Q: The target is a DUF6935 domain-containing protein, with this sequence: MNLSEFKKLWDKLGTTEEGAIKCYIIGAIEYVNGNDDGEKMCAMTIPKNYLNKKGLLGPSEKYLLTHMKEQPDTPKSYLGGTPENDYAYSYDNDLVVLENKSQRGEKSSKLFIQSGGKDFPTPVRLRKNKHGYWKLFSTGSIATGVKETEDDDF

The starting minibinder is: MTPEEIARRIVEKARSLPIEEKKEILRQAKRNGLEFEILVDAARALGVIDEDEAEDFKQNGKGDVGLLAMVI

Predicted complex (target, then binder):
């Protein structure tokens, strides 16, 4: 996915909490798959004041992407990846949102999303900006590692 | 001094500080070897992370990635 295609996707999906989170995860997957534009994709989904002077990720957010590149199954686990399917994913998959655990407000929300490789749901905090886009205030839990692919040997 | 006593003093001294100074104190504590779960509890007590984030970090065993974001 190129940055122009991602911008169109962000304009459509970033107006909901789960759509904004999905866009961050897509940017993370693009990054771990070797697309350097993945950093700029993730940068669109986080608050502007978390960005550096060039509008790119600051050190903390960049570290999370670098860490996920070392464990690339982590972002794939939110879009269909599990240890059983070798973390096969699709951008057509929706996030699994645990609505009973999640709290949705007019301008501030906390969602719990299910990873296919973790036993506990991942918390994500968001705030809606003045233009109607949801921005991720917390991304650290998204980057927590997942179980290794199952060994099918015997 | 026990690691729990160290963490209590950190929280007491840092409670009224701006968020970025709270993060810097937690970074120093991590560099000084404060035990992971105690560091997570201190971060929660300071409001740097919330209860749900603290639970995620403790439960996953690899949850220090989010806490490391605070120290970079």
């Amino acid at each position: 996915m190129n940055l122009s295609e991602f911008k169109k996707l962000w304009d459509k999906l970033g107006t909901t909490e789960e759509g904004a989170i999905k866009c961050y995860i897509i940017g993370a997957i693009e990054y771990v798959n070797g697309n350097d534009d993945g950093e700029k994709m993730c940068a669109m989904t986080i608050p502007k004041n978390y960005l550096n002077k060039k509008g790119l990720l600051g050190p903390s957010e960049k570290y999370l992407l670098t860490h996920m590149k070392e464990q690339p199954d982590t972002p794939k686990s939110y879009l269909g990846g599990t240890p059983e399917n070798d973390y096969a994913y699709s951008y057509d998959n929706d996030l699994v949102v645990l609505e009973n655990k999640s709290q949705r407000g007019e301008k501030s929300s906390k969602l719990f999303i299910q990873s296919g490789g973790k036993d506990f749901p991942t918390p994500v905090r968001l705030r809606k900006n003045k233009h109607g886009y949801w921005k991720l205030f917390s991304t650290g839990s998204i980057a927590t590692g997942v179980k290794e692919t199952e060994d099918d040997d015997f | 001094m026990t690691p729990e006593e160290i963490a209590r003093r950190i929280v007491e001294k840092a409670r009224s500080l701006p968020i970025e100074e709270k993060k810097e104190i937690l970074r120093q504590a991590k560099r000084n070897g404060l035990e992971f779960e105690i560091l997570v509890d201190a971060a929660r007590a300071l409001g740097v992370i919330d209860e749900d984030e603290a639970e995620d970090f403790k439960q996953n065993g690899k949850g220090d990635v989010g806490l490391l974001a605070m120290v970079i």

A: All structures and binding effects described here are computed predictions, not measurements.

Q: What do F57H and Q59M do in the binder's fourth helix?

A: The design ranks about level with the start, which remains the template. F57 rests against target G140, S141 and T144, whereas the smaller, more polar histidine only grazes them. M59 lies against target F120, as glutamine does.

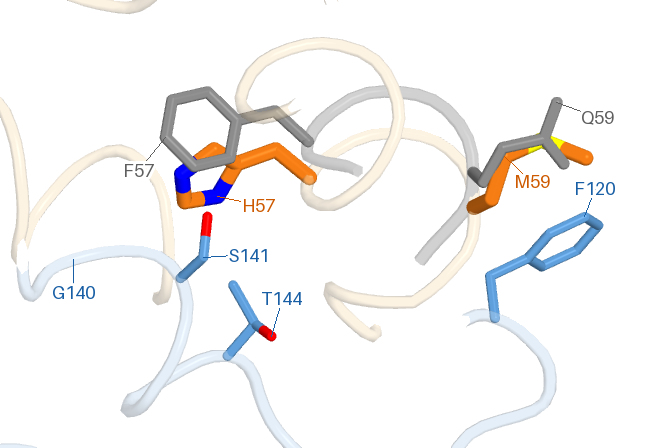
F57H and Q59M beside target F120, G140, S141 and T144, with old side chains gray, new ones orange and target residues blue. Throughout, dashed lines are the polar contacts of just the one model drawn; a bond that most other predictions lack is treated as absent in the text.

Q: And N60Y, in the same helix?

A: Predicted affinity is essentially unchanged, so the template stays. N60 touches only target K118. Tyrosine also reaches F120 and T144, hydrogen-bonds to the backbone of D119 and F120, and forms a main-chain hydrogen bond with G145. Binder D50 loses its salt bridge to target R125, possibly offsetting these gains.

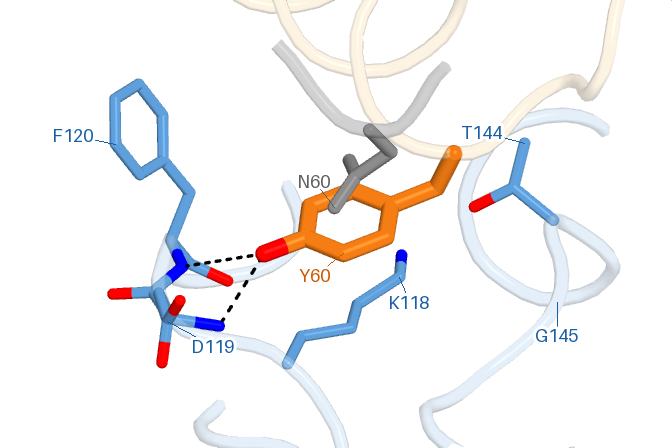
N60Y with target K118, D119, F120, T144 and G145.

Q: What if Q59R accompanies N60Y?

A: The pair ranks higher and becomes the template. R59 packs on target F120 as Q59 does, and Y60 makes the same backbone hydrogen bonds, this time without costing the D50 salt bridge. Since N60Y alone is neutral, arginine appears to contribute, though it may need the tyrosine.

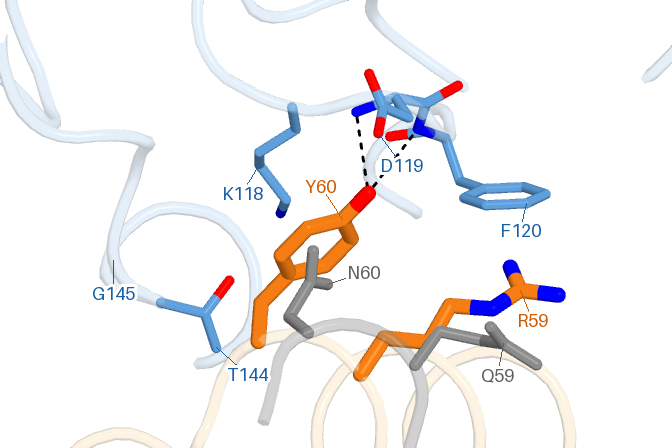
Q59R and N60Y with target K118, D119, F120, T144 and G145.

Q: How do E53L and D56Y fare, also in helix 4?

A: They come out far behind in the prediction, with no reliable binding pose. In the template, E53 pairs with target R125 and hydrogen-bonds to S138, while D56 pairs with K118 and hydrogen-bonds to S141 and T144. Removing both charges from this basic patch probably explains the loss.

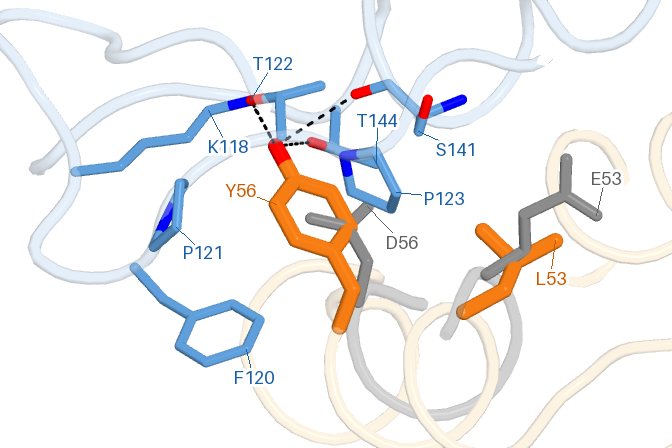
E53L and D56Y near target K118, F120, P123, S141 and T144.

Q: What about R59E?

A: It ranks much lower, and the complex cannot be modelled with confidence. Glutamine, methionine and arginine all sit against target F120. Glutamate may be repelled by neighboring target D119, or be poorly suited to an aromatic face.

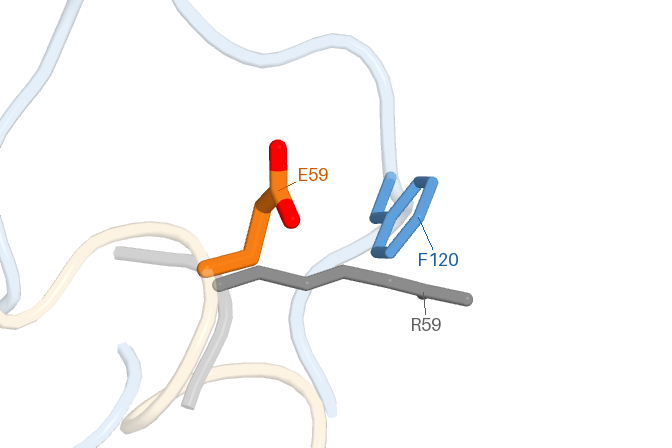
R59E beside target F120.

Q: How does E53D do with G66D, in helix 5?

A: Predicted affinity is much higher, and this is the new template. The shorter D53 keeps the salt bridge to target R125 and moves its hydrogen bond from S138 to S141. Position 66 has no consistent target contact before or after, though replacing glycine could steady the helix. Binder M70 gains packing on target Y63, while binder D64 and A69 lose hydrogen bonds to target Y63 and S60. Neither mutation can be credited separately.

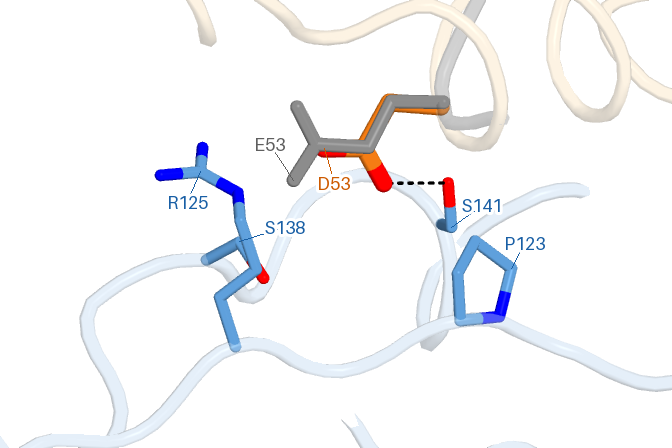
E53D with target P123, R125, S138 and S141.

Q: And M70A, further along helix 5?

A: It comes out ahead in the prediction and joins the template. Methionine touches target Y63 and L64, alanine only L64. Reduced contact does not itself explain a gain, but a small side chain may let the two helices settle together.

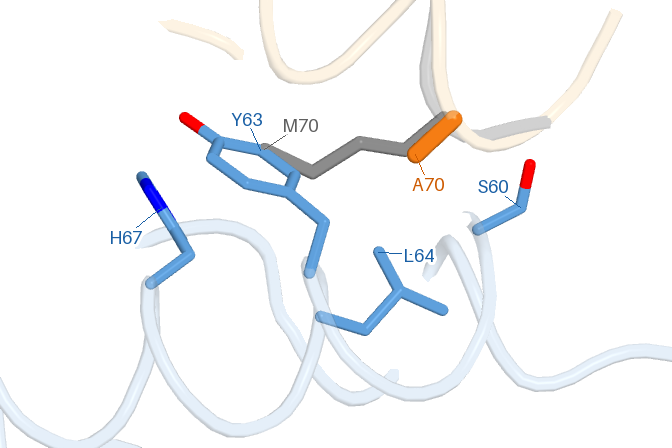
M70A with target S60, Y63, L64 and H67.

Q: What happens with D50V, in the loop before helix 4, plus A69L in helix 5?

A: The design ranks far worse. D50 forms salt bridges with target K110 and R125, whereas valine merely rests on R125. A69 brushes target S60, and leucine finds no lasting contact. Binder I19, in helix 2, loses target P59, S60 and Y63, while binder L67 and A70 pick up Y63.

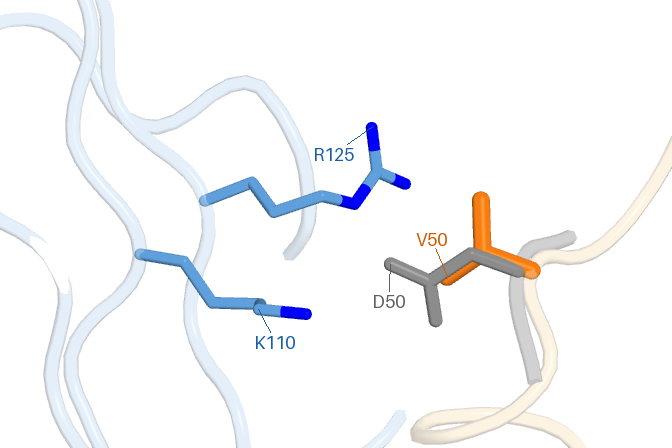
D50V with target K110 and R125.

Q: And D50V by itself?

A: Predicted affinity is again much lower. The same salt bridges disappear and the same distant contacts shift, so A69L is not needed for the damage. The aspartate seems to help position the whole binder.

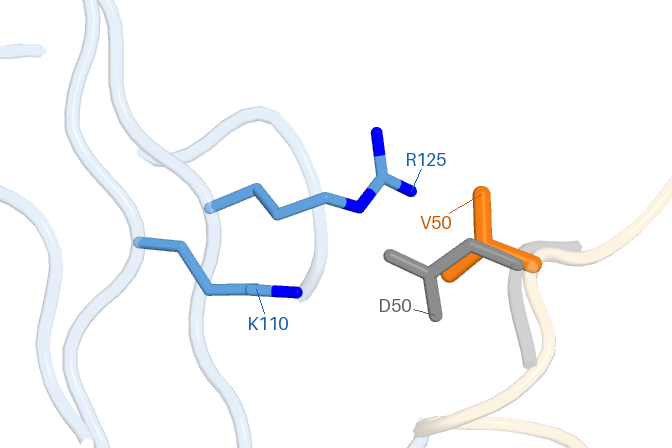
D50V alone, beside target K110 and R125.

Q: What about D50A with D53F?

A: These are expected to hurt greatly. A50 has no steady target contact. F53 packs on target P123, V124, S138 and S141, but neither residue can pair with R125 as the aspartates do. The added packing apparently cannot replace the lost charges.

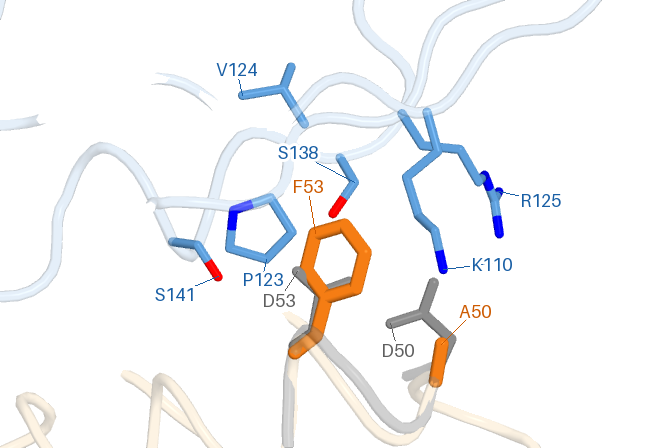
D50A and D53F with target K110, P123, V124, R125, S138 and S141.

Q: How does Y60Q compare?

A: It falls far behind in the prediction and has no dependable pose. Glutamine lacks the ring that lies on target K118 and F120, and probably cannot reach the backbone of D119 and F120. Asparagine does as well as tyrosine in the starting binder, so this dependence may arise with the other mutations.

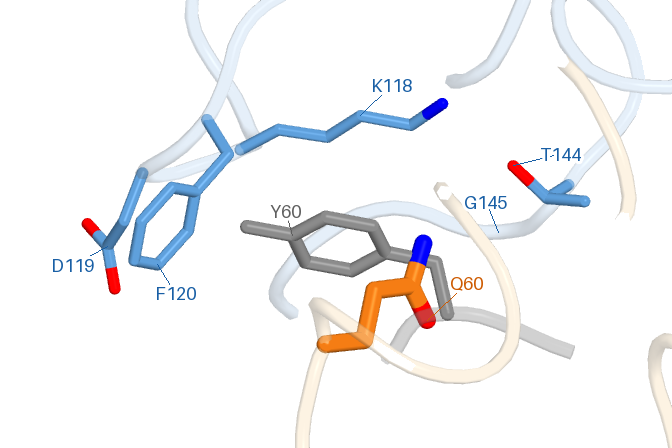
Y60Q laid onto the template's pose, with target K118, D119, F120, T144 and G145.

Q: And D50Y?

A: It ranks lower. Tyrosine trades the salt bridges to target K110 and R125 for packing on R125 and F137, and binder I19 again loses its contacts. Binder D52 gains a salt bridge to R125, which, with the extra packing, may explain why the penalty is milder than for valine.

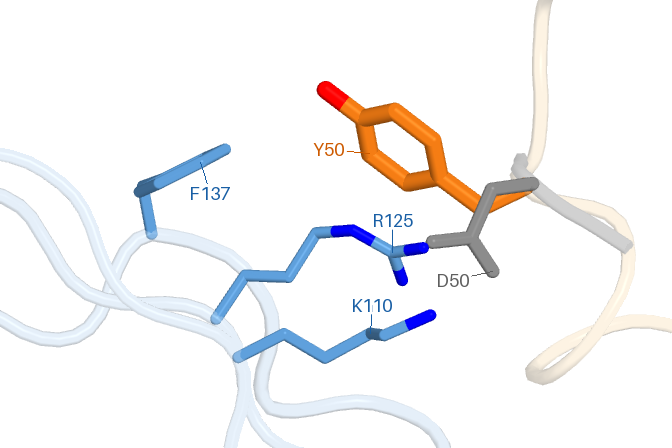
D50Y with target K110, R125 and F137.

Q: What do F57Y and L67Q do together?

A: Predicted affinity is far lower, and the binder's placement becomes uncertain. In the template, F57 covers target G140 and T144, and L67, in helix 5, rests on target H67 and T144. Both mutations add polar groups that may be costly to bury there, but either could be responsible.

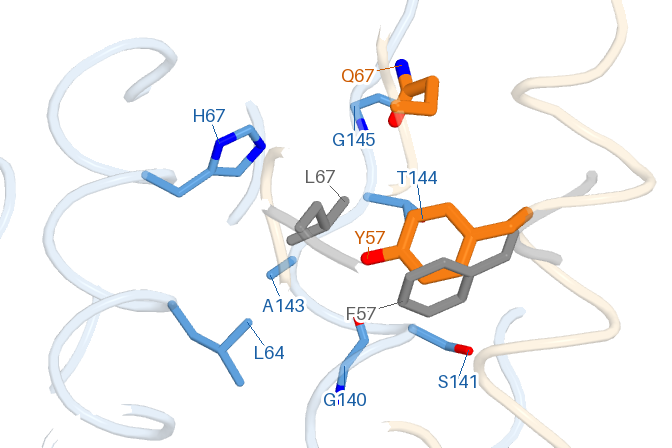
F57Y and L67Q laid onto the template's pose, near target L64, H67, G140 and T144.

Q: What about D56S with A70M?

A: The pair ranks much worse. Serine retains target P123 and the hydrogen bond to S141, but loses K118 and T144. M70 touches target S60 and Y63 as well as L64, while binder D66 loses the contact it has in the template with Y63. Methionine already trails alanine here, and the missing salt bridge likely adds to the cost.

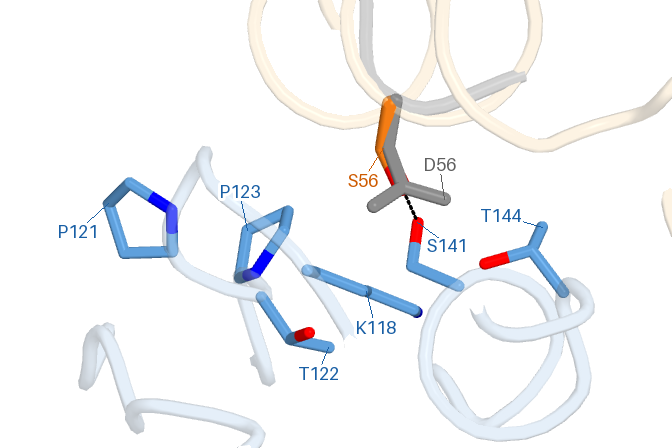
D56S with target K118, P121, T122, P123, S141 and T144.

Q: And Y60D with A70V?

A: This design comes out far behind in the prediction, without a trustworthy pose. Aspartate removes the ring from target K118 and F120 and brings negative charge toward D119. Valine adds branched bulk where alanine meets target L64. The Y60Q result suggests that losing tyrosine could be enough.

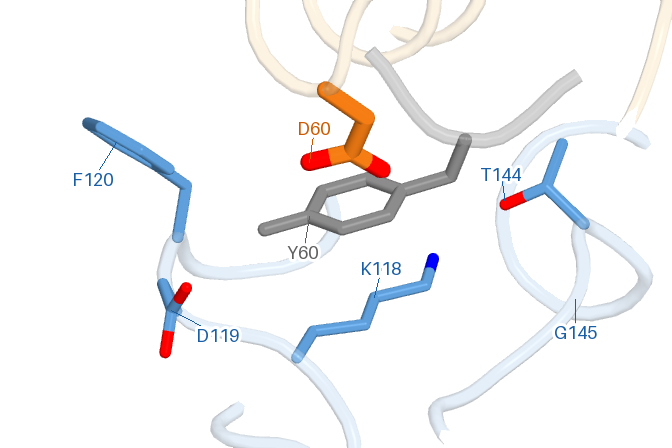
Y60D laid onto the template's pose, with target K118, D119, F120, T144 and G145.

Q: How do L67V and V71I fare in helix 5?

A: They are expected to hurt. The shorter V67 keeps target H67 but loses T144, and binder Y60 loses its main-chain hydrogen bond to target G145. Position 71 only skims target G140 with either side chain, so leucine's lost reach is the likelier cause.

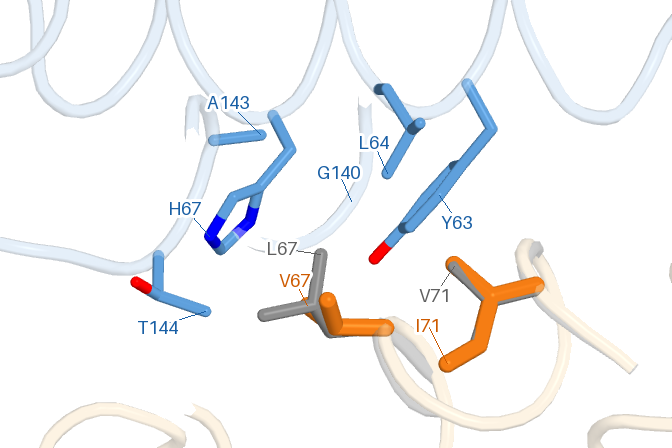
L67V and V71I near target Y63, H67, G140 and T144.

Q: What about D52R and D56L, both in helix 4?

A: The design ranks far lower. R52 still packs on target F112 and P123, but puts a positive charge near K110, the aspartate's former partner. L56 touches target F120 and T122, giving up the K118 salt bridge and the hydrogen bonds to S141 and T144. Binder Y60 also slips off F120. Losing both charge pairs is a plausible cause.

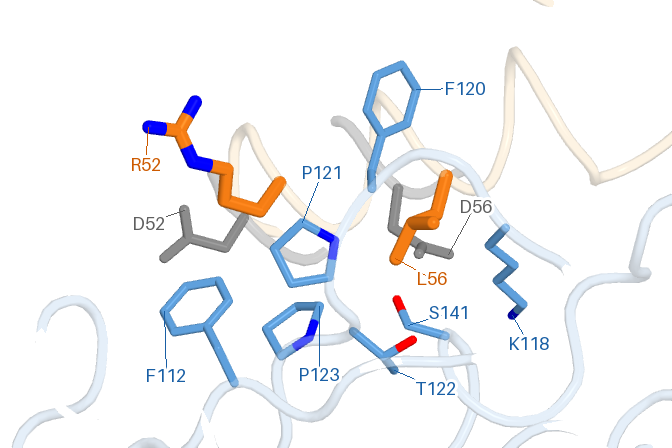
D52R and D56L near target F112, K118, F120, T122, P123 and S141.

Q: And D56A with D66E?

A: Predicted affinity is lower. Alanine keeps only target P123, losing the salt bridge and hydrogen bonds. E66 still packs on target Y63 and adds a hydrogen bond to it, perhaps compensating in part, while binder I19 loses target S60 and Y63.

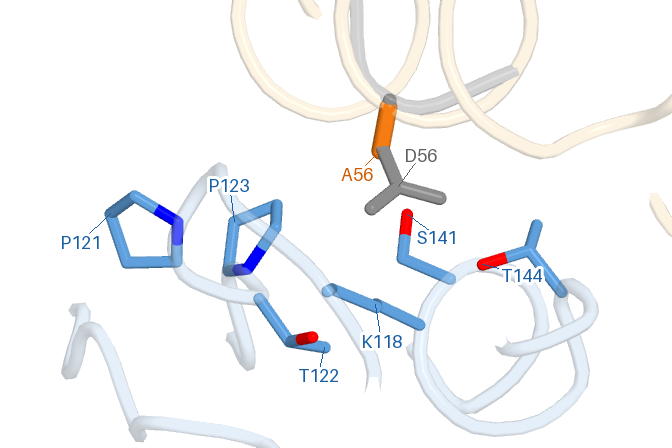
D56A with target K118, P121, T122, P123, S141 and T144.

Q: Which design is best overall?

A: The template carrying E53D, Q59R, N60Y, G66D and M70A ranks far above the start, with a confidently predicted interface: MTPEEIARRIVEKARSLPIEEKKEILRQAKRNGLEFEILVDAARALGVIDEDDAEDFKRYGKGDVDLLAAVI

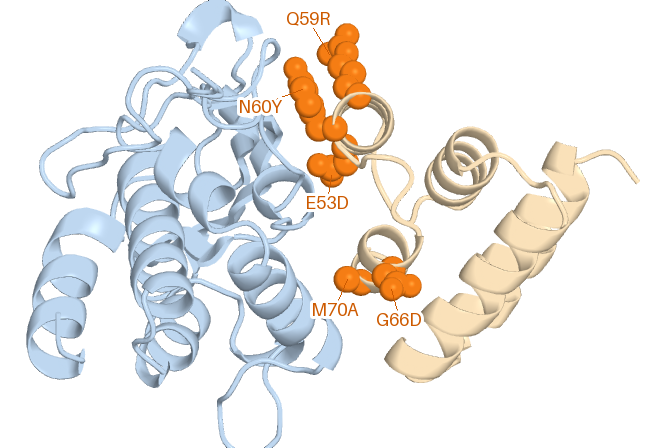
The final complex, with the target pale blue, the binder pale orange and side chains that differ from the start as orange spheres.

Q: What does this target want from a binder?

A: The predictions favor acidic side chains facing its basic patch: binder D50 against K110 and R125, D52 against K110, D53 against R125, and D56 against K118, with hydrogen bonds to S141 and T144. Beside them, they favor arginine at 59 and tyrosine at 60 on target F120, the tyrosine also bonding to that loop's backbone.

Hydrophobic residues complete the modelled interface: binder F57 and L67 around target T144, I19 on target P59, S60 and Y63, and a small alanine at 70 against target L64. Binder K23 and D66 also lie on Y63.

The predictions argue against uncharged or positive replacements for the acidic cluster, glutamate at 59, losing Y60 from this design, and methionine at 70. Polar groups at both 57 and 67, or a shorter residue at 67, also look unfavorable, though that evidence comes only from paired mutations.